The target is the heat shock protein HslJ from Pseudomonadota.

Target sequence: MRRSTALSLALATTLACAAGAARSAETISGGEWLVIAQDGVRVSYEASFAIDADGQISGKAPCNRYFGPNQAELPALALTAIASTRMACDRMADEHAYLTALGAMTGAEIRGETLVLTGPDDSSLEFSRDPGSKSLVCDTCGG

Starting nanobody, numbered sequentially along its chain: EVQLVESGGGVVQPGGSLRLSCVASRIDSDDWVMAWYRQTPGNQRDWLATILADGSTLYADSVKGRFTVSRDNAKNTVYLQMNSLRPEDTALYYCRDQENGYWGQGTLVTVSS

Folding the sequences together gives this model.
């Protein structure tokens, strides 16, 4: 029984090859990711990110919806062609920071239940499908 | 459920122009966002342009300055005006409802002398 030997260690290997690959909800594409942290610091605003099988990204920034192609192939990112709607709201500074950071990201990876986008100078955006349950970031690491 | 129908494809010489239309059977939301893509055999669909509900637009670098997307909300129609066409623009052209991910059937554009 391969499952018995996979208890501690199958985390590393069998998941990539199993018939369970059809359960793509655990992959980067498909479904919605909700931001939890930027540059290792928990964010206080709400935003979402999704990328579909056709390479189209989309989501809700703090004020506006946004859309654009990933002009690379996953796990690489090239998000330089993001378009957004133009509604003003009281979170525009957060929106500018989020979309600017998102547009600079060059790679994506899954770490446990978290999607981590990475960019230059150790920049990052971290997302969860369930941001209320668990955080991988340190809320007090600054101190 | 939305159905998208592209039309206006055809054969044109290099340097020529074509205007494509994409008619939606209905718009389910005031915030509809439409995009144009193209596909050559054996390749993924390439994004070309997006038009948002407020009329703002975005273009791929490969078509910027040559292609213009526009919309007529009264007719549930999006247009792609293609100018200065090149042989490399030969492809099946699709419109897509970006919010719901629906594709049209495509219209063929052939650029050859």
């Amino acid at each position: 029984m391969r499952r018995s030997t996979a208890l501690s260690l199958a985390l590393a290997t069998t998941l990539a090859c199993a018939a369970g690959a059809a359960r793509s909800a655990e992959t980067i594409s498909g479904g919605e990711w909700l931001v939890i942290a930027q540059d290792g610091v928990r964010v206080s605003y709400e935003a979402s990110f999704a990328i579909d099988a056709d390479g189209q990204i989309s989501g809700k920034a703090p004020c506006n919806r946004y859309f654009g192609p990933n002009q690379a192939e996953l796990p690489a990112l090239a998000l330089t062609a993001i378009a957004s709607t133009r509604m003003a709201c009281d979170r525009m500074a957060d929106e500018h920071a989020y979309l600017t950071a998102l547009g600079a990201m060059t790679g994506a990876e899954i770490r446990g239940e978290t999607l981590v986008l990475t960019g230059p100078d150790d920049s990052s955006l971290e997302f969860s499908r369930d941001p209320g349950s668990k955080s991988l970031v340190c809320d007090t690491c600054g101190g | 459920e939305v159905q998208l129908v592209e039309s206006g494809g055809g054969v044109v010489q290099p340097g020529g122009s074509l205007r494509l239309s994409c008619v939606a059977s209905r718009i389910d939301s005031d915030d509809w966002v439409m995009a144009w893509y193209r596909q050559t055999p054996g390749n993924q669909r390439d994004w070309l342009a997006t038009i948002l509900a407020d009329g703002s637009t975005l273009y791929a670098d490969s078509v910027k300055g040559r292609f213009t997307v526009s919309r007529d909300n009264a007719k549930n129609t999006v247009y792609l005006q293609m100018n200065s066409l090149r042989p490399e623009d030969t492809a099946l052209y699709y419109c897509r409802d970006q919010e719901n991910g629906y594709w049209g059937q495509g219209t063929l554009v052939t650029v050859s002398s």

All structures here are predicted, and every binding outcome is computed from them rather than measured.

## Trial 1: position 52

What does Leu52→Gln do in the binder's CDR2? Predicted affinity is higher, and this becomes the parent sequence. Leucine only grazes the target's Ala83 and Ser84. Glutamine rests against Ala83 and hydrogen-bonds to the backbone of Ser84, so its amide probably helps by pairing with this target loop.

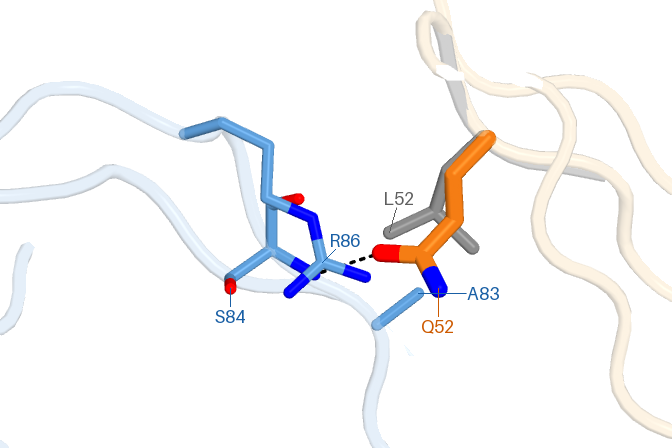
Leu52→Gln near target Ala83, Ser84 and Arg86, with the old binder overlaid on the new pose, the old side chain gray, the new one orange and target residues blue. The close-ups each come from a single predicted structure, whose polar contacts are dashed; the text goes by what most predictions agree on, which may be fewer bonds.

## Trial 2: position 96

How does Arg96→Leu in CDR3 fare? The predicted effect is strongly negative. Arginine forms a salt bridge with the target's Asp52 and lies against its Gln56. Leucine has no charge to offer, which may be why the variant cannot be placed reliably on the target.

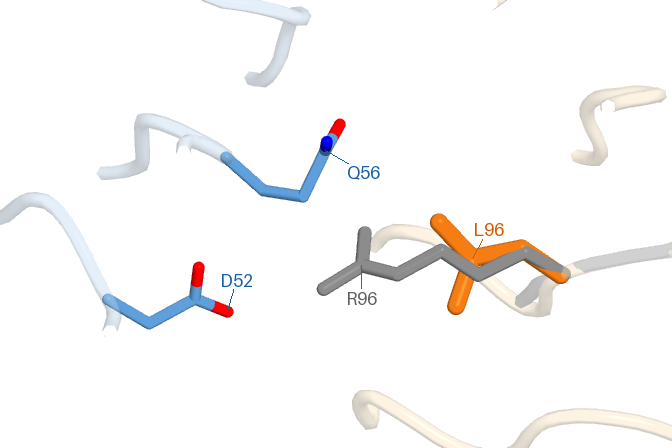
Arg96→Leu overlaid on the parent's pose, near target Asp52 and Gln56.

## Trial 3: position 58

What follows from Leu58→Ser in CDR2? The variant is expected to be a much weaker binder. Leucine covers the target's Ala81 and Ala83, a nonpolar patch that a short, polar serine probably leaves exposed. The modelled binding mode becomes uncertain.

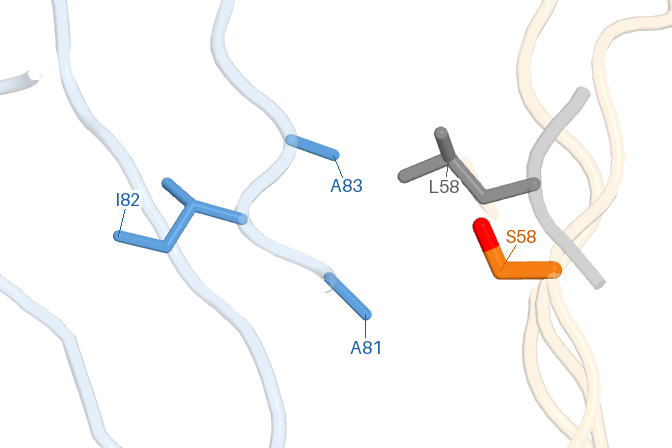
Leu58→Ser beside target Ala81, Ile82 and Ala83.

## Trial 4: position 58

And Leu58→Tyr at the same site? Predicted affinity is far lower. Leucine's contacts with target Ala81 and Ala83 give way to no dependable arrangement. A ring could in principle cover those alanines too, so the contacts do not explain the result in this parent sequence.

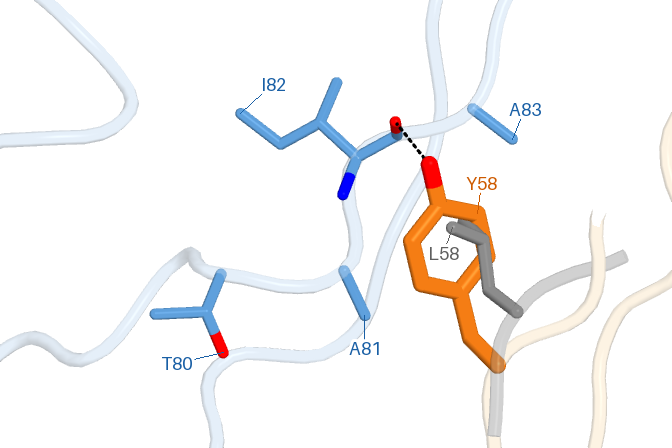
Leu58→Tyr beside target Thr80, Ala81, Ile82 and Ala83.

## Trial 5: position 33

What comes of Val33→Ile in CDR1? The predicted effect is strongly positive, and the substitution joins Gln52 in the parent sequence. Valine touches only the target's Phe67, whereas isoleucine also reaches Ala83 and Ser84. One extra carbon seems to fill the space between the target's strand and its neighboring loop.

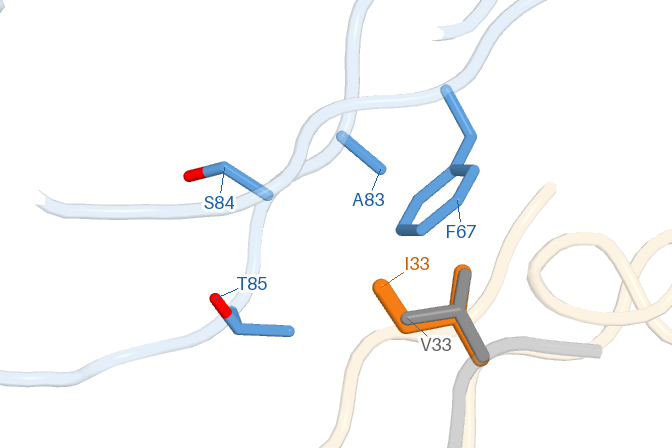
Val33→Ile among target Phe67, Ala83, Ser84 and Thr85.

## Trial 6: position 58

How does the new parent sequence respond to Leu58→Gly? A much weaker binder is expected. Leucine now leans on target Ala81, and with glycine the complex is no longer modelled with confidence. As with serine, the loss of nonpolar surface is a plausible cause.

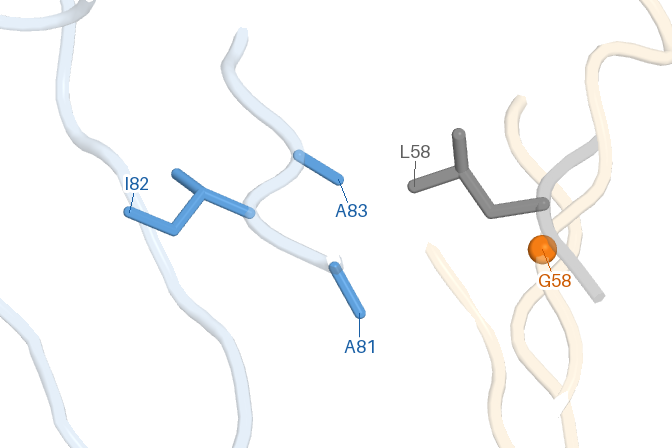
Leu58→Gly beside target Ala81, Ile82 and Ala83.

## Trial 7: position 50

What is the effect of Thr50→Asp in CDR2? Predicted affinity is much lower. Threonine only brushes the target's Ala83, yet the variant has no trustworthy placement. A carboxylate beside a nonpolar alanine may have to shed water without gaining a partner.

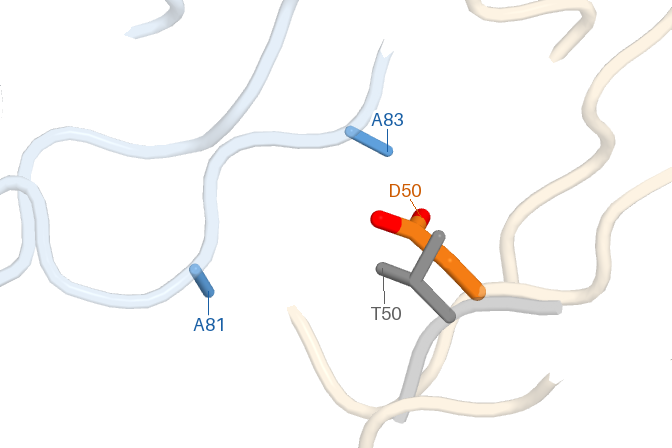
Thr50→Asp near target Ala81 and Ala83.

## Trial 8: position 31

Does Asp31→Tyr in CDR1 make a difference? Predicted affinity is essentially unchanged, and the parent sequence keeps aspartate. Both side chains sit against the target's Thr85, and the ring finds no new partner.

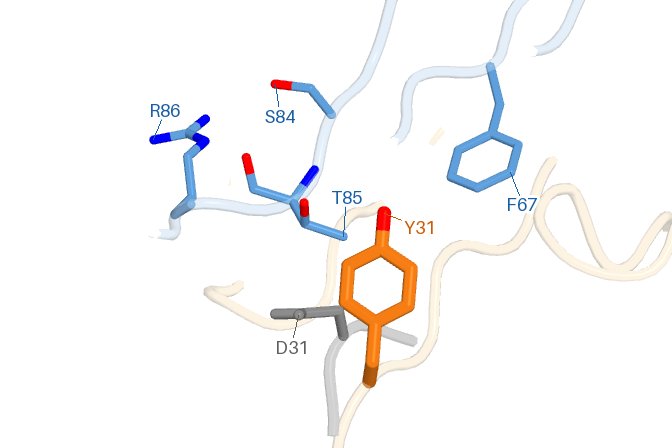
Asp31→Tyr near target Phe67, Ser84, Thr85 and Arg86.

## Trial 9: positions 33, 56 and 99

What happens when Ile33→Val, Ser56→Thr in CDR2 and Glu99→Gln in CDR3 come together? Their predicted effect is strongly negative. Valine keeps target Phe67 but loses Ala83 and Ser84. Threonine skims target Arg86 as serine does, and glutamine retains glutamate's contact with Phe67. The binder's Trp103 gains a hydrogen bond to target Asp54.

Trial 5 suggests that the return to valine contributes to the loss, although the other two substitutions may share in it.

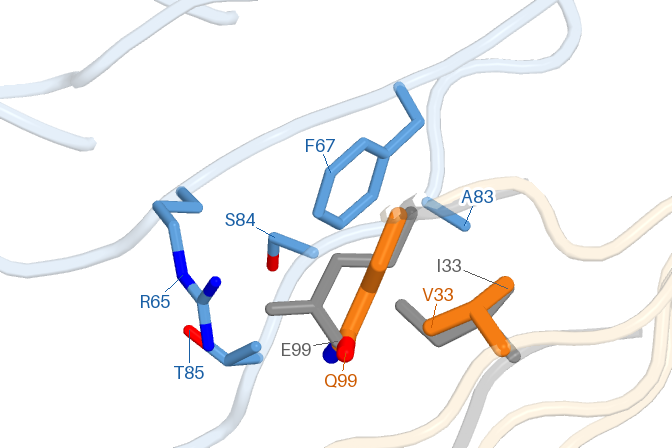
Ile33→Val and Glu99→Gln near target Arg65, Phe67, Ala83, Ser84 and Thr85.

## Trial 10: position 52

Where does Gln52→Trp lead? The variant is expected to be a far weaker binder. Glutamine touches target Ala83 and bonds to the Ser84 backbone, while tryptophan leaves the docking unresolved. Its rigid ring probably cannot reproduce the geometry of that bond.

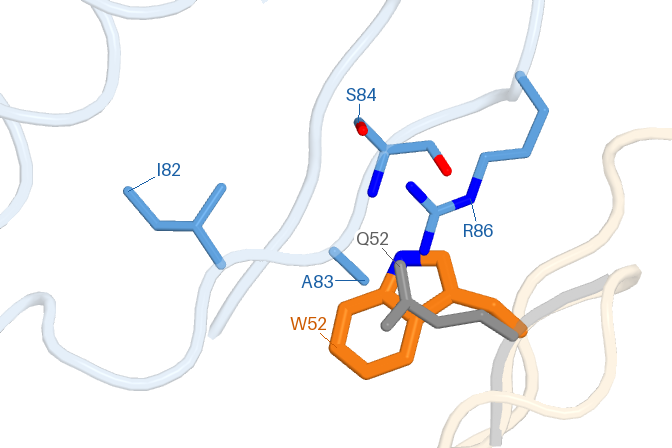
Gln52→Trp overlaid on the parent's pose, near target Ile82, Ala83, Ser84 and Arg86.

## Trial 11: position 96

What about Arg96→Pro? Predicted affinity is far lower, and no convincing complex emerges. Proline cannot replace arginine's salt bridge to target Asp52 and is unlikely to reach target Gln56. It may also distort the base of CDR3.

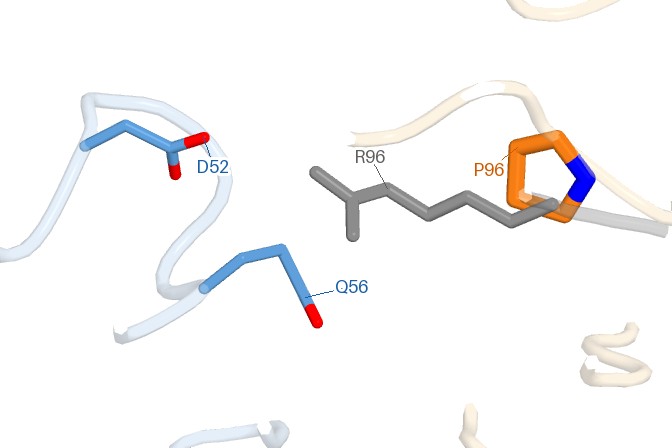
Arg96→Pro overlaid on the parent's pose, near target Asp52 and Gln56.

## Trial 12: position 98

How does Gln98→Ile in CDR3 turn out? The predicted effect is large and negative. Both residues meet the target's Phe67, but the binder's Arg96 loses its contact with target Gln56. The branched side chain may shift CDR3, though so small a change in contacts hardly explains the size of the loss.

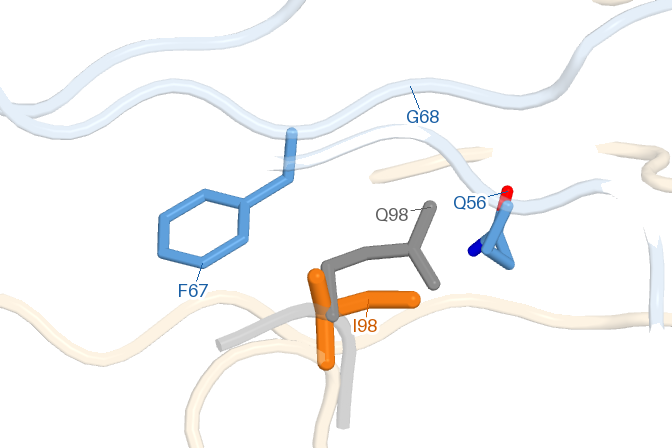
Gln98→Ile near target Gln56, Phe67 and Gly68.

## Trial 13: position 52

What does Gln52→Ala bring? Predicted affinity is much lower, with the binder's position left in doubt. Glutamine's contact with target Ala83 and its bond to Ser84 have no clear replacement. Since a small residue fares as poorly as tryptophan, the amide and its reach seem to matter more than size alone.

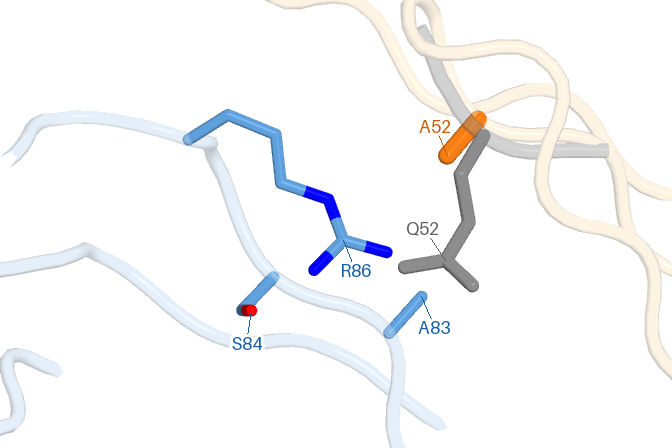
Gln52→Ala overlaid on the parent's pose, near target Ala83, Ser84 and Arg86.

## Trial 14: position 96

What results from Arg96→His? This is expected to be a much weaker binder, again without a reliable model of the complex. Histidine is shorter than arginine and mostly uncharged at neutral pH. Like leucine and proline, it probably cannot hold target Asp52 while lying along target Gln56.

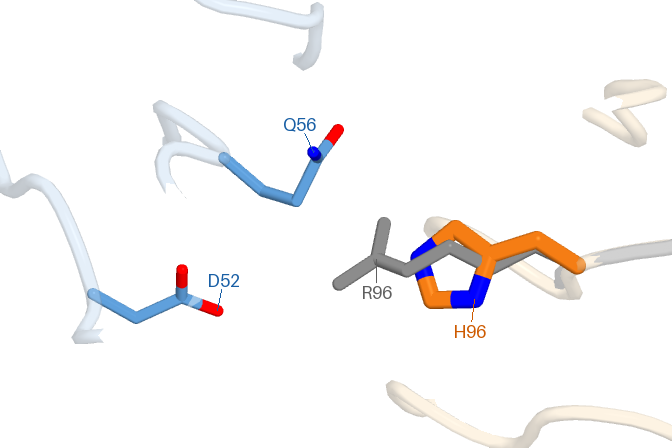
Arg96→His overlaid on the parent's pose, near target Asp52 and Gln56.

## Trial 15: positions 52, 56 and 99

How do Gln52→Tyr, Ser56→Thr and Glu99→Pro act together? The predicted effect is strongly negative. Tyrosine touches target Ala83 and Arg86 but lacks glutamine's bond to Ser84, a residue the binder's Ile33 also stops touching. Threonine, like serine, hardly meets Arg86. Proline keeps the contact with target Phe67 and adds a backbone hydrogen bond to target Arg65, while the binder's Gln44 gains contact with target Asp54.

A loosened hold on Ser84 would fit the other results at position 52, but no single substitution can be assigned the loss.

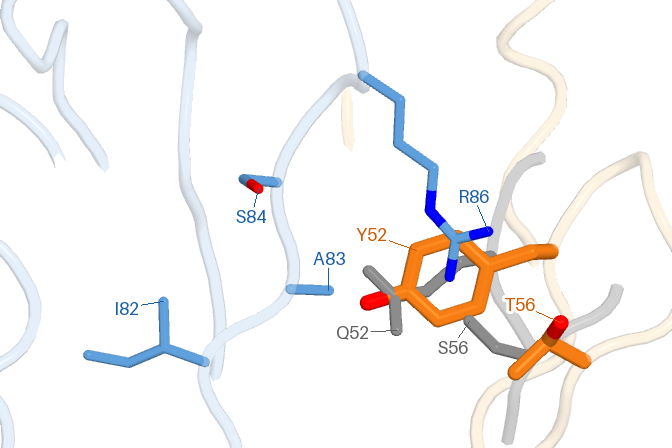
Gln52→Tyr and Ser56→Thr near target Ile82, Ala83, Ser84 and Arg86.

## Trial 16: positions 56, 58 and 99

What do Ser56→Ile, Leu58→Tyr and Glu99→Ile do in combination? Predicted affinity is higher, and all three enter the parent sequence. Ile56 gives up serine's faint contact with target Arg86. Where leucine meets only target Ala81, Tyr58 spans Ala81, Ile82 and Ala83 and hydrogen-bonds to the Ile82 backbone. Ile99 keeps target Phe67, adds Thr85 and bonds through its backbone to Arg65. The binder's Arg96 loses contact with target Gln56.

The broader coverage plausibly explains the gain, but the credit belongs to the set. Tyr58 alone sharply lowers predicted affinity in trial 4, before Ile33 is present, so its value appears to depend on the rest of the binder.

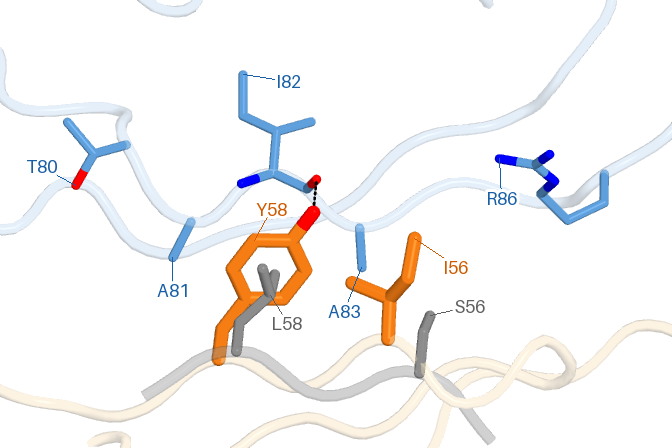
Leu58→Tyr and Ser56→Ile near target Thr80, Ala81, Ile82, Ala83 and Arg86.

## The resulting design

The best design overall comes from trial 16 and carries Val33→Ile, Leu52→Gln, Ser56→Ile, Leu58→Tyr and Glu99→Ile. Its interface is confidently modelled, and it is expected to be a much stronger binder than the starting nanobody.

Final sequence: EVQLVESGGGVVQPGGSLRLSCVASRIDSDDWIMAWYRQTPGNQRDWLATIQADGITYYADSVKGRFTVSRDNAKNTVYLQMNSLRPEDTALYYCRDQINGYWGQGTLVTVSS

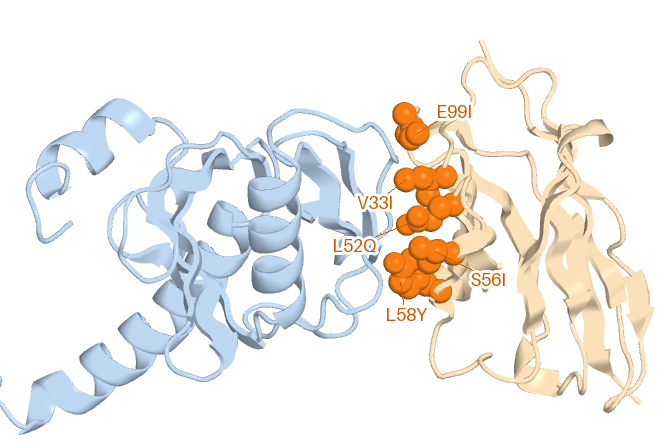
The final complex, with the target pale blue, the binder pale orange and side chains that differ from the start shown as orange spheres.

## What HslJ wants from a binder

The predictions favor nonpolar coverage of the target's Phe67 and its loop from Ala81 to Thr85, combined with hydrogen bonds to that loop's backbone. On the binder, this means isoleucine at 33 to span strand and loop, and glutamine at 52 to pair with target Ser84. Position 58 needs a sizeable side chain: leucine, or tyrosine in the company of Ile33, Ile56 and Ile99. Gln98 and Ile99 add cover over Phe67.

Around this core, the binder's Trp47 meets target Pro69, Gln71 and Ala81, and its Tyr37 bonds to target Gln56. The binder's Asp31 and Asp54 engage target Arg86 through a backbone hydrogen bond and a salt bridge, respectively. Arg96 is worth keeping because every replacement tried sharply lowers predicted affinity, although its salt bridge is not among the final model's contacts.

The predictions argue against serine or glycine at binder position 58, aspartate at 50, isoleucine at 98, and replacing Gln52 with a small, aliphatic or aromatic residue.